The starting design is a 64-residue minibinder that lays two helices across the strands of its target, a ketosteroid isomerase-related protein from Streptosporangiaceae.

Target sequence: MSVERSPQEAVTALYDAFLAGDFGAVELVLADDVQYTYLSGGPSPQRLTRRGKAEVRSFLMDISQQADLQDFSVHRILPSATTVVVQGSETARLKQQGIAVTSDWVQVFDVQAGAITHMAEYSIPVPSPTAES

Starting binder: MTNREFALEFFLEEARRIRDPEGREAIKEAAYDMMEILAELGFDPEDYLGLSVEEFYEEIERAL

Modelled complex:
């Protein structure tokens, strides 16, 4: 029996580890040379890139320390032979600012030999559900 | 850089990078789903893109 994760299993393991705050487990599903590219639209556009599993793990850890995740929803998973495309949303309370930010996003992953080699994310901040209009 | 440029940059770069035919179809479906979700939340996707939703899909198709 192979212990090698399928592309979808690798992505699911990443999400489970992140949501549990288990950043050792996060690092175990990342390839040594993983690259993460993040693009955010909206009024203050952002682009960033992290390279290598240590940088990616640290970035994800920093996010978890700066924000309380209130909701994380996977709406669709579109796996293929080596690529996984995920559409979802999240609401996070920024600890320093004390405000909640809701975002819709698409994430794209490549998986080789059971490890994630590529992560790309496009995120759009949307009106908070708690902001009653 | 505008929201149009960010959305196009993401989907075009991923469409160009993915070699797996099913993965290329998946990124197209994700672009479609993102536009539908924006519309359901009350955002006008054309305001976000600066071009029609149909023109956005045509650009994605050209990259595939």
């Amino acid at each position: 029996m192979s212990v090698e994760r399928s592309p979808q299993e690798a992505v699911t393991a990443l999400y489970d580890a992140f949501l549990a705050g288990d950043f050792g487990a996060v690092e175990l599903v990342l390839a040594d040379d993983v690259q993460y590219t993040y693009l955010s639209g909206g009024p203050s556009p952002q682009r960033l890139t992290r390279r290598g599993k240590a940088e990616v793990r640290s970035f994800l850890m920093d996010i978890s320390q700066q924000a309380d995740l209130q909701d994380f929803s996977v709406h669709r998973i579109l796996p293929s032979a080596t690529t996984v495309v995920v559409q979802g949303s999240e609401t996070a309370r920024l600890k320093q600012q004390g405000i909640a930010v809701t975002s819709d996003w698409v994430q794209v992953f490549d998986v080789q030999a059971g490890a994630i080699t590529h992560m790309a994310e496009y995120s759009i901040p949307v009106p908070s559900p708690t902001a009653e209009s | 850089m505008t929201n149009r440029e960010f959305a196009l940059e993401f989907f075009l770069e991923e469409a160009r990078r993915i070699r797996d035919p099913e993965g290329r179809e998946a990124i197209k479906e994700a672009a479609y789903d993102m536009m539908e979700i924006l519309a359901e939340l009350g955002f006008d996707p054309e305001d976000y893109l600066g071009l029609s939703v149909e023109e956005f899909y045509e650009e994605i198709e050209r990259a595939l």

Helix 1 sets F6 and F10 against a largely hydrophobic surface that includes target L39 and Y122, while helix 2 covers target V106 and I124 with A30, M34 and L38. Between the helices, binder D20 hydrogen-bonds to a target loop, and salt bridges to target R47, R76 and D110 round out the interface. All structures and binding effects here come from prediction and interface scoring, not from measurement.

Problem: What does F10->P do in binder helix 1?

Solution: This mutant scores far below the starting design. F10 rests against target L39, V106, V108 and A120 through Y122, but the proline version cannot be placed reliably. Proline removes the aromatic ring and a backbone hydrogen-bond donor, so both packing and helix probably suffer.

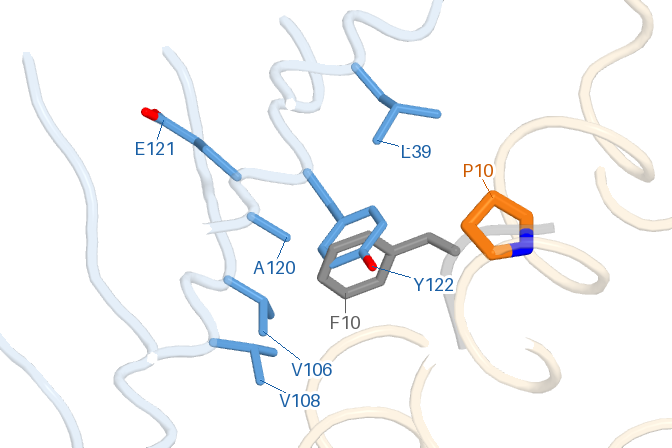
F10->P near target L39, V108 and Y122, with the old side chain gray, the new one orange and target residues blue. Here and below, any dashes link polar atoms that lie close in one sampled model; the discussion ignores those that don't recur across predictions.

Problem: How does F10->L fare at the same position?

Solution: It is predicted to bind worse than the start. Of the ring's partners, leucine keeps only target L39, suggesting that a hydrophobic side chain also needs breadth to span this patch.

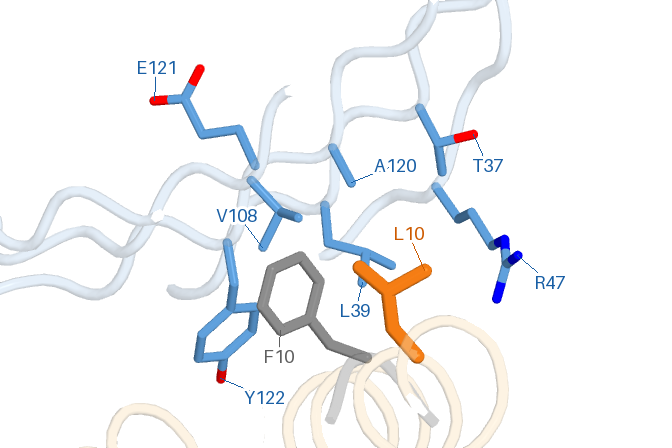
F10->L with target L39, V108, A120 and Y122.

Problem: What happens with Y48->L, in the loop after binder helix 2?

Solution: The mutant ranks better and becomes the incumbent, the design on which further replacements are made. Tyrosine leans on target I124, whereas leucine only grazes it. Binder L49 now meets I124, and binder I37 reaches target H75. The benefit may come from how the region settles, though the contacts single out no cause.

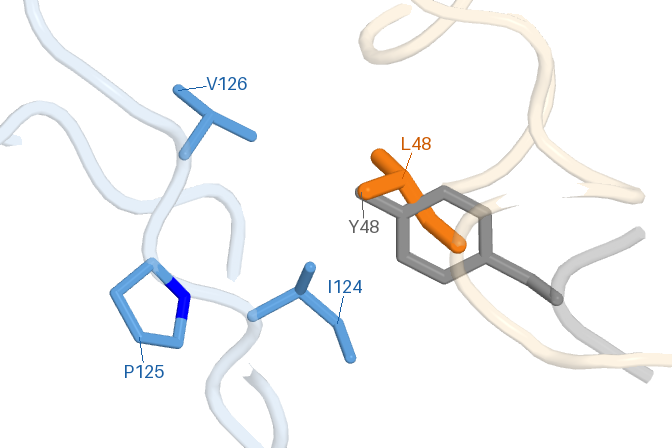
Y48->L beside target I124, P125 and V126.

Problem: What is the effect of G23->I, early in binder helix 2?

Solution: It ranks far worse than the incumbent. Glycine sits just within reach of target S80 and V85, and with isoleucine no dependable pose emerges. There may be too little room for a branched side chain.

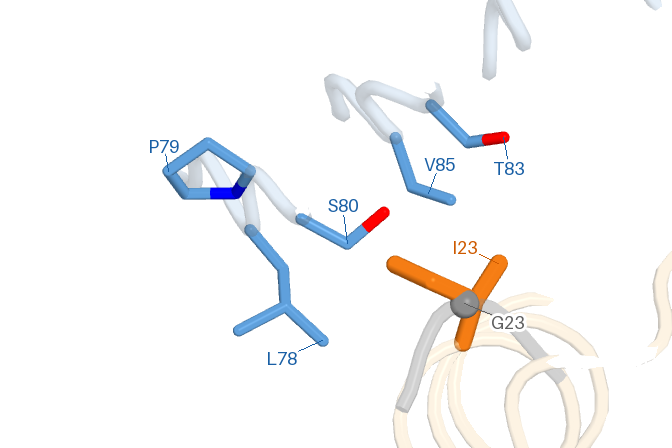
G23->I near target L78, S80 and V85.

Problem: Further along helix 2, how does L38->Y compare?

Solution: This replacement is predicted to weaken binding. In the incumbent, L38 touches target D104. Tyrosine instead contacts target I124 and hydrogen-bonds to target Y122, while binder D33, I37 and L49 lose contacts. The new bond apparently does not repay the cost of fitting a larger ring.

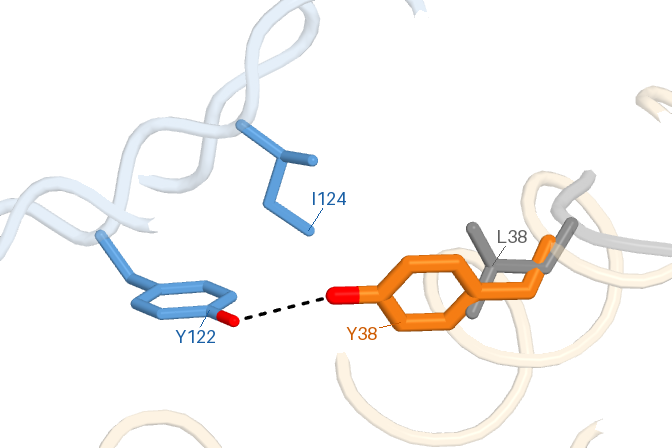
L38->Y with target Y122 and I124, the old binder overlaid on the new pose.

Problem: What comes of L49->A in the binder loop?

Solution: It scores above the incumbent and is carried forward with Y48->L. Alanine gives up leucine's contact with target I124 and has no lasting partner. Elsewhere, helix 2 sheds some contacts while helix 1 gains others, including a salt bridge from binder E13 to target R47. The smaller side chain may let the binder seat itself differently.

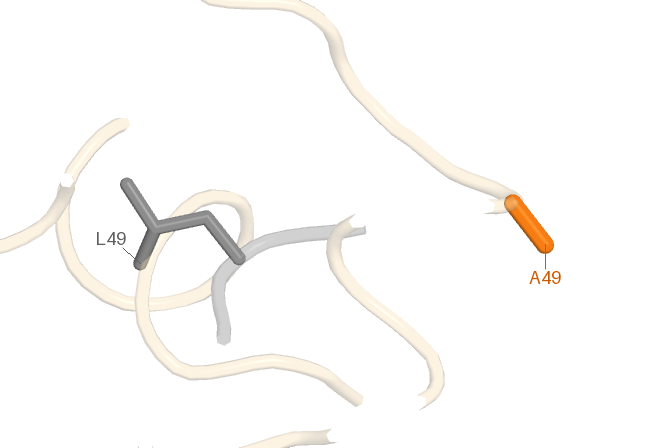
L49->A, with the old binder overlaid on the new pose.

Problem: How does A26->G + E36->R + F43->Y perform, across helix 2 and the following loop?

Solution: The combination is predicted to strengthen binding, and all three replacements join the incumbent. Y43 keeps the ring's contacts with target G42 and I124, adds target P127 and hydrogen-bonds to the backbone of target P125. G26 only skims target L78 and V85, where alanine packed, and position 36 has no steady partner before or after. The tyrosine hydroxyl is a plausible contributor, but no mutant isolates it.

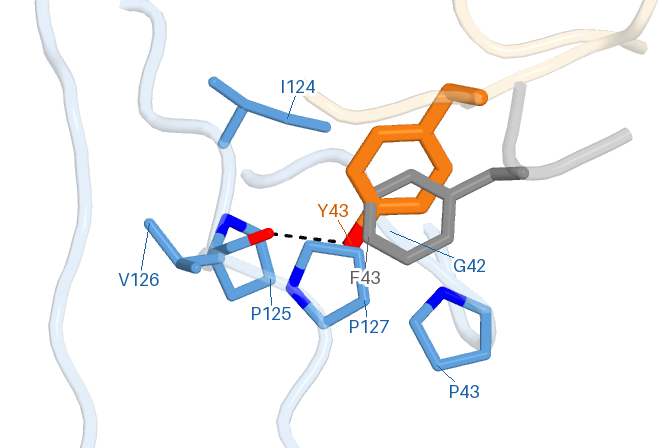
F43->Y with target G42, I124, P125 and P127.

Problem: What does E9->T + F11->M + E22->D do across the two helices?

Solution: It scores far below the incumbent, with no trustworthy pose. Threonine cannot reproduce the E9 salt bridge to target R47, and methionine replaces a ring that rests on target V106. Binder E22 only brushes target P79 through A81. The helix 1 changes look likelier causes, but the effects cannot be separated.

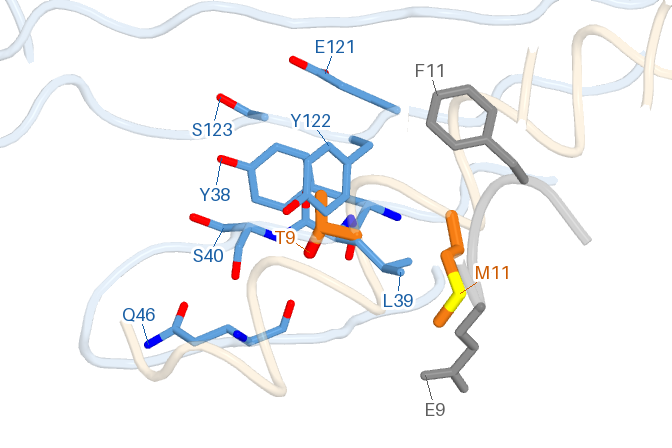
F11->M and E9->T near target L39, Q46 and Y122.

Problem: And E13->R + R17->H in helix 1, together with E40->A in helix 2?

Solution: Predicted binding is much worse, and the binder's placement is uncertain. Arginine at 13 would put a positive charge beside target R47, the glutamate's former partner. Histidine, shorter and mostly neutral, is unlikely to match R17's links to target D110 and H118. E40 has no regular target contact, so disrupted charge pairing in helix 1 is a reasonable guess.

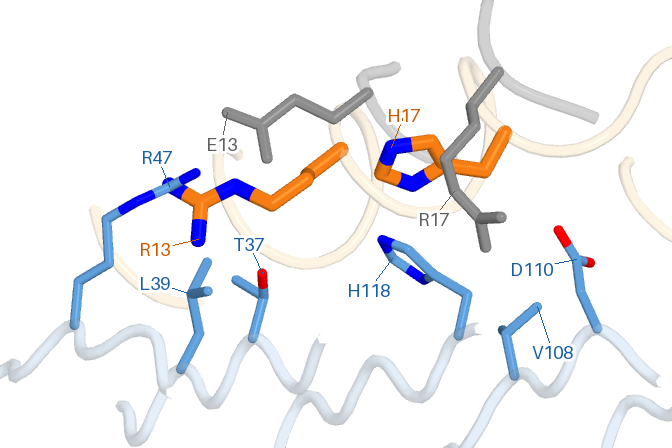
R17->H and E13->R with target R47, D110 and H118.

Problem: Where does F6->H + I18->L + E22->N land, spanning helix 1, the connecting loop and helix 2?

Solution: It ranks far worse and yields no convincing complex. F6 nestles among target L39, P45, Y122 and their neighbors, a site that may suit a smaller, more polar histidine poorly. I18, which touches target T83, and the peripheral E22 change too, so histidine cannot take sole blame.

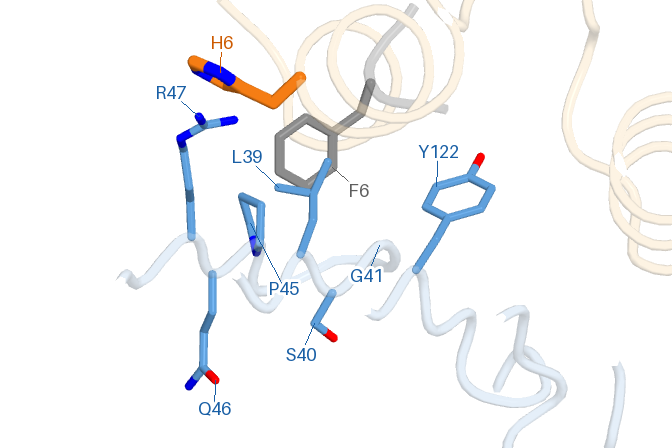
F6->H among target L39, S40, P45 and Y122.

Problem: What follows from E14->D + E22->W + D33->M in the binder helices?

Solution: The set is predicted to destabilize the complex greatly, leaving no reliable pose. It shortens the side chain against target A120, adds bulk near target S80 and removes an acid paired with target R76. Any of these could contribute.

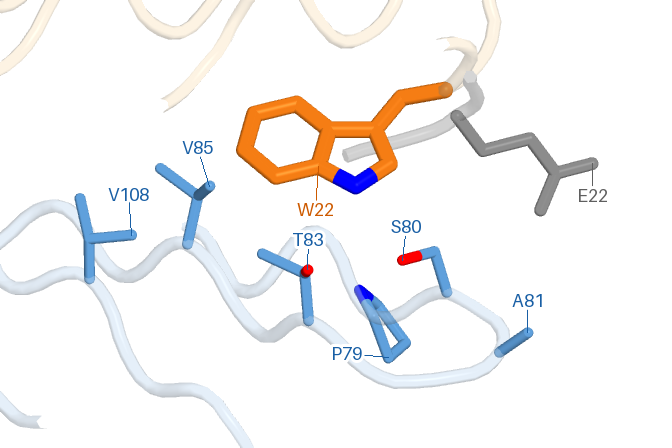
E22->W near target P79, S80 and A81.

Problem: How does N3->K play out at the start of helix 1?

Solution: The mutant scores far below the incumbent. N3 hydrogen-bonds to the backbone of target G42, touches target I124 and uses its own backbone to bond with target Y122. Lysine holds none of these contacts, which suggests that a compact polar residue helps pin this end down.

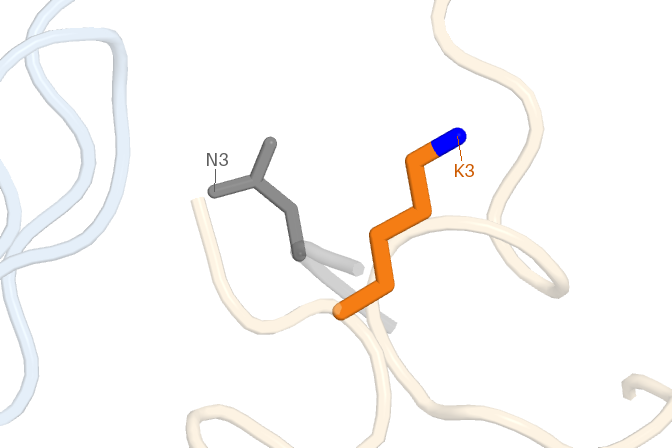
N3->K, with the old binder overlaid on the new pose.

Problem: What about F10->V + A30->Q + L38->W, on the target-facing sides of both helices?

Solution: This mutant ranks far worse, and no clear binding arrangement is found. Valine shrinks the broad F10 side chain, while glutamine and tryptophan enlarge residues facing target V106 and I124, respectively. A gap in one place and crowding in others could explain the result.

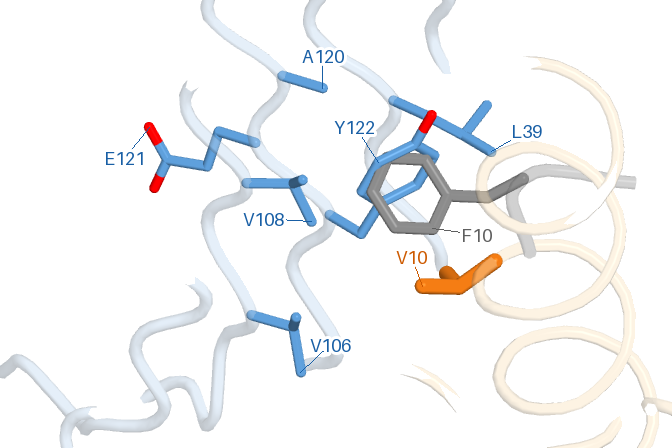
F10->V with target L39, V106, V108 and Y122.

Problem: What does F11->Y change in helix 1?

Solution: It is predicted to bind much worse. Either ring contacts target V106, but binder D20 loses a hydrogen bond to target T82, and binder Y43 comes away from target G42 and P127. The hydroxyl may shift the fit, although local contacts do not explain so large a drop.

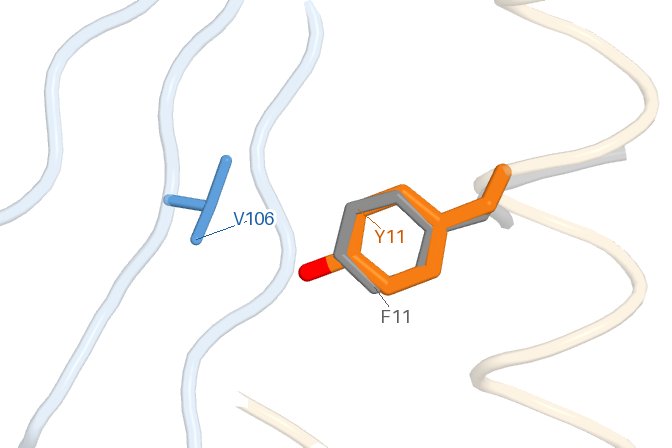
F11->Y beside target V106.

Problem: How does D20->K fare in the loop between the helices?

Solution: It scores far below the incumbent and cannot be docked with confidence. Aspartate hydrogen-bonds to target S80 and T82 and to the backbone of A81 and T82. Its short carboxylate suits a loop lined with donors, whereas the long lysine side chain, itself a donor, probably cannot fill that role.

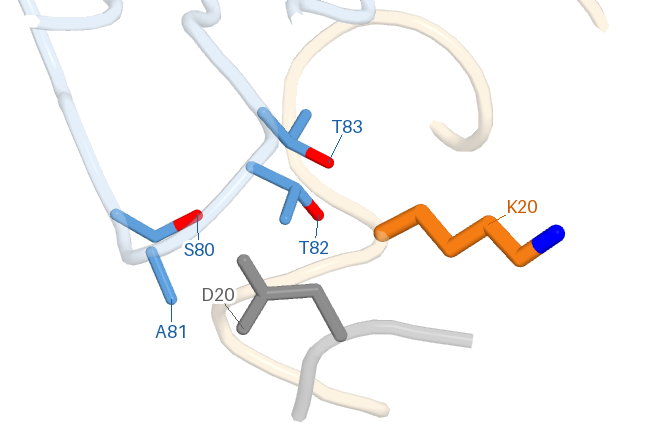
D20->K with target S80, A81, T82 and T83.

Problem: What is the result of A7->G in helix 1?

Solution: The replacement is predicted to weaken binding sharply. Alanine's methyl group sits against target Y122, which glycine hardly reaches. Binder N3 also loses its bond to Y122, and binder E9 its salt bridge to target R47. Lost packing and a more flexible helix may both matter.

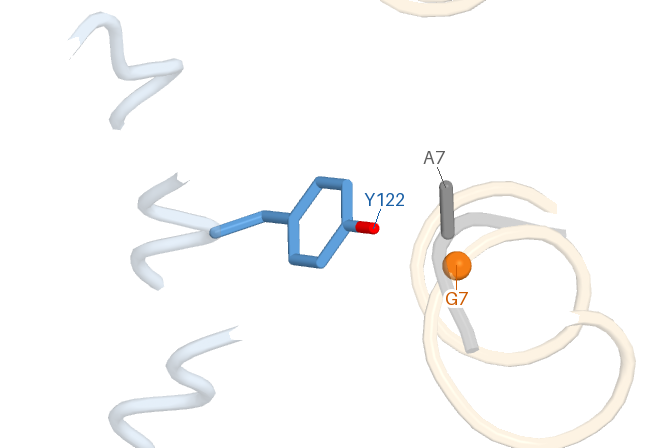
A7->G beside target Y122.

Problem: Back at binder position 10, how does F10->M do?

Solution: It ranks worse than the incumbent. Methionine retains target L39 and Y122 but misses V108, A120 and E121. Like leucine, it seems unable to cover what the flat ring covers.

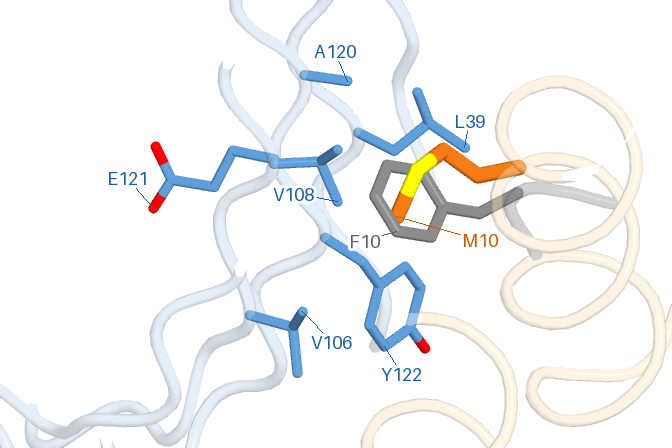
F10->M with target L39, V108, A120 and Y122.

Problem: What happens with E13->A + D20->N + D33->E, in both helices and the loop between them?

Solution: Predicted binding is far weaker. A13 loses the salt bridge to target R47. E33 still touches target Q87 but, despite keeping its charge, no longer pairs with target R76. N20 bonds to target S80 and T83 without aspartate's hold on the loop backbone. These losses may add up, though their shares are unknown.

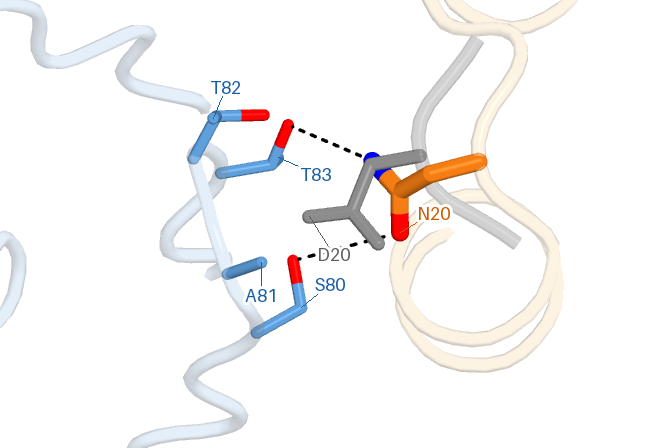
D20->N with target S80, A81, T82 and T83.

Problem: How does I18->K + I27->M + L41->M compare, in the connecting loop and helix 2?

Solution: It scores far below the incumbent. K18 keeps target T83 and adds a salt bridge to target D110, and M27 retains target V85 and V108. M41 stays on target V126 but trades I124 and P127 for D104, while binder F6 and D20 lose contacts. A poorer overall fit may outweigh the new salt bridge, but no single replacement can be blamed.

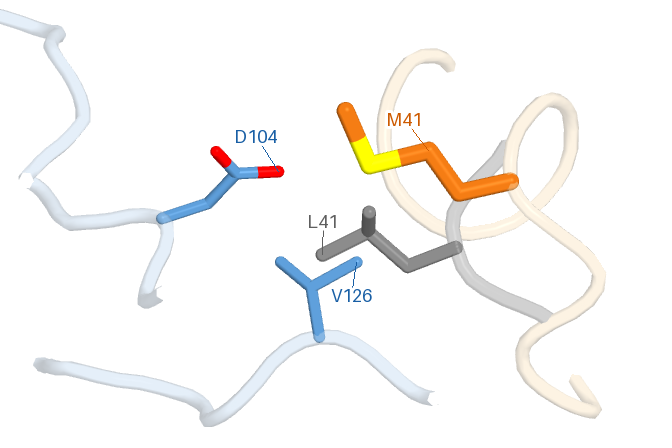
L41->M with target D104 and V126, the old binder overlaid on the new pose.

The best design overall carries A26->G + E36->R + F43->Y + Y48->L + L49->A. It ranks far better than the start, and its interface is predicted with confidence.

Final binder: MTNREFALEFFLEEARRIRDPEGREGIKEAAYDMMRILAELGYDPEDLAGLSVEEFYEEIERAL

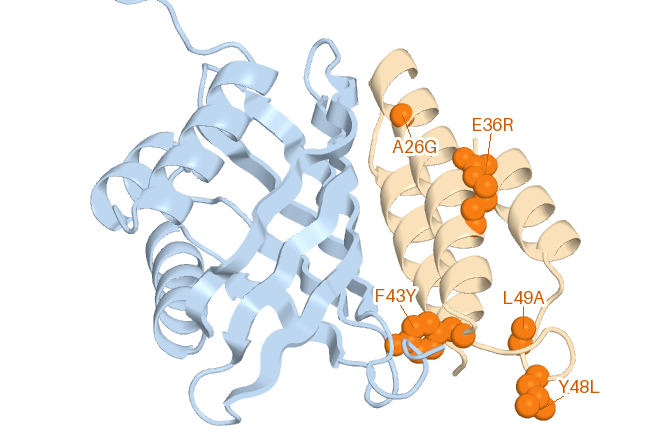
The final complex, with the target pale blue, the binder pale orange and side chains that differ from the start as orange spheres.

Against this target, the predictions favor close hydrophobic packing on the strands. Binder position 10 does best with phenylalanine among the residues tried, position 7 prefers alanine to glycine, and position 11 prefers phenylalanine to tyrosine. F6, A30, M34, L38 and L41 extend that surface. After helix 2, smaller side chains are favored at 48 and 49, and a tyrosine at 43 can reach the target backbone, though its benefit is seen only in combination.

Around this core, the predictions favor short polar residues, N3 and D20, against the target's loops. The best model also pairs binder E9 and E13 with target R47, binder E29 and D33 with target R76, and binder R17 with target D110. The choices to avoid are proline or aliphatic substitutes at 10, branched bulk at 23, large aromatics at 38, lysine at 3 or 20, and combinations that break those charge pairs.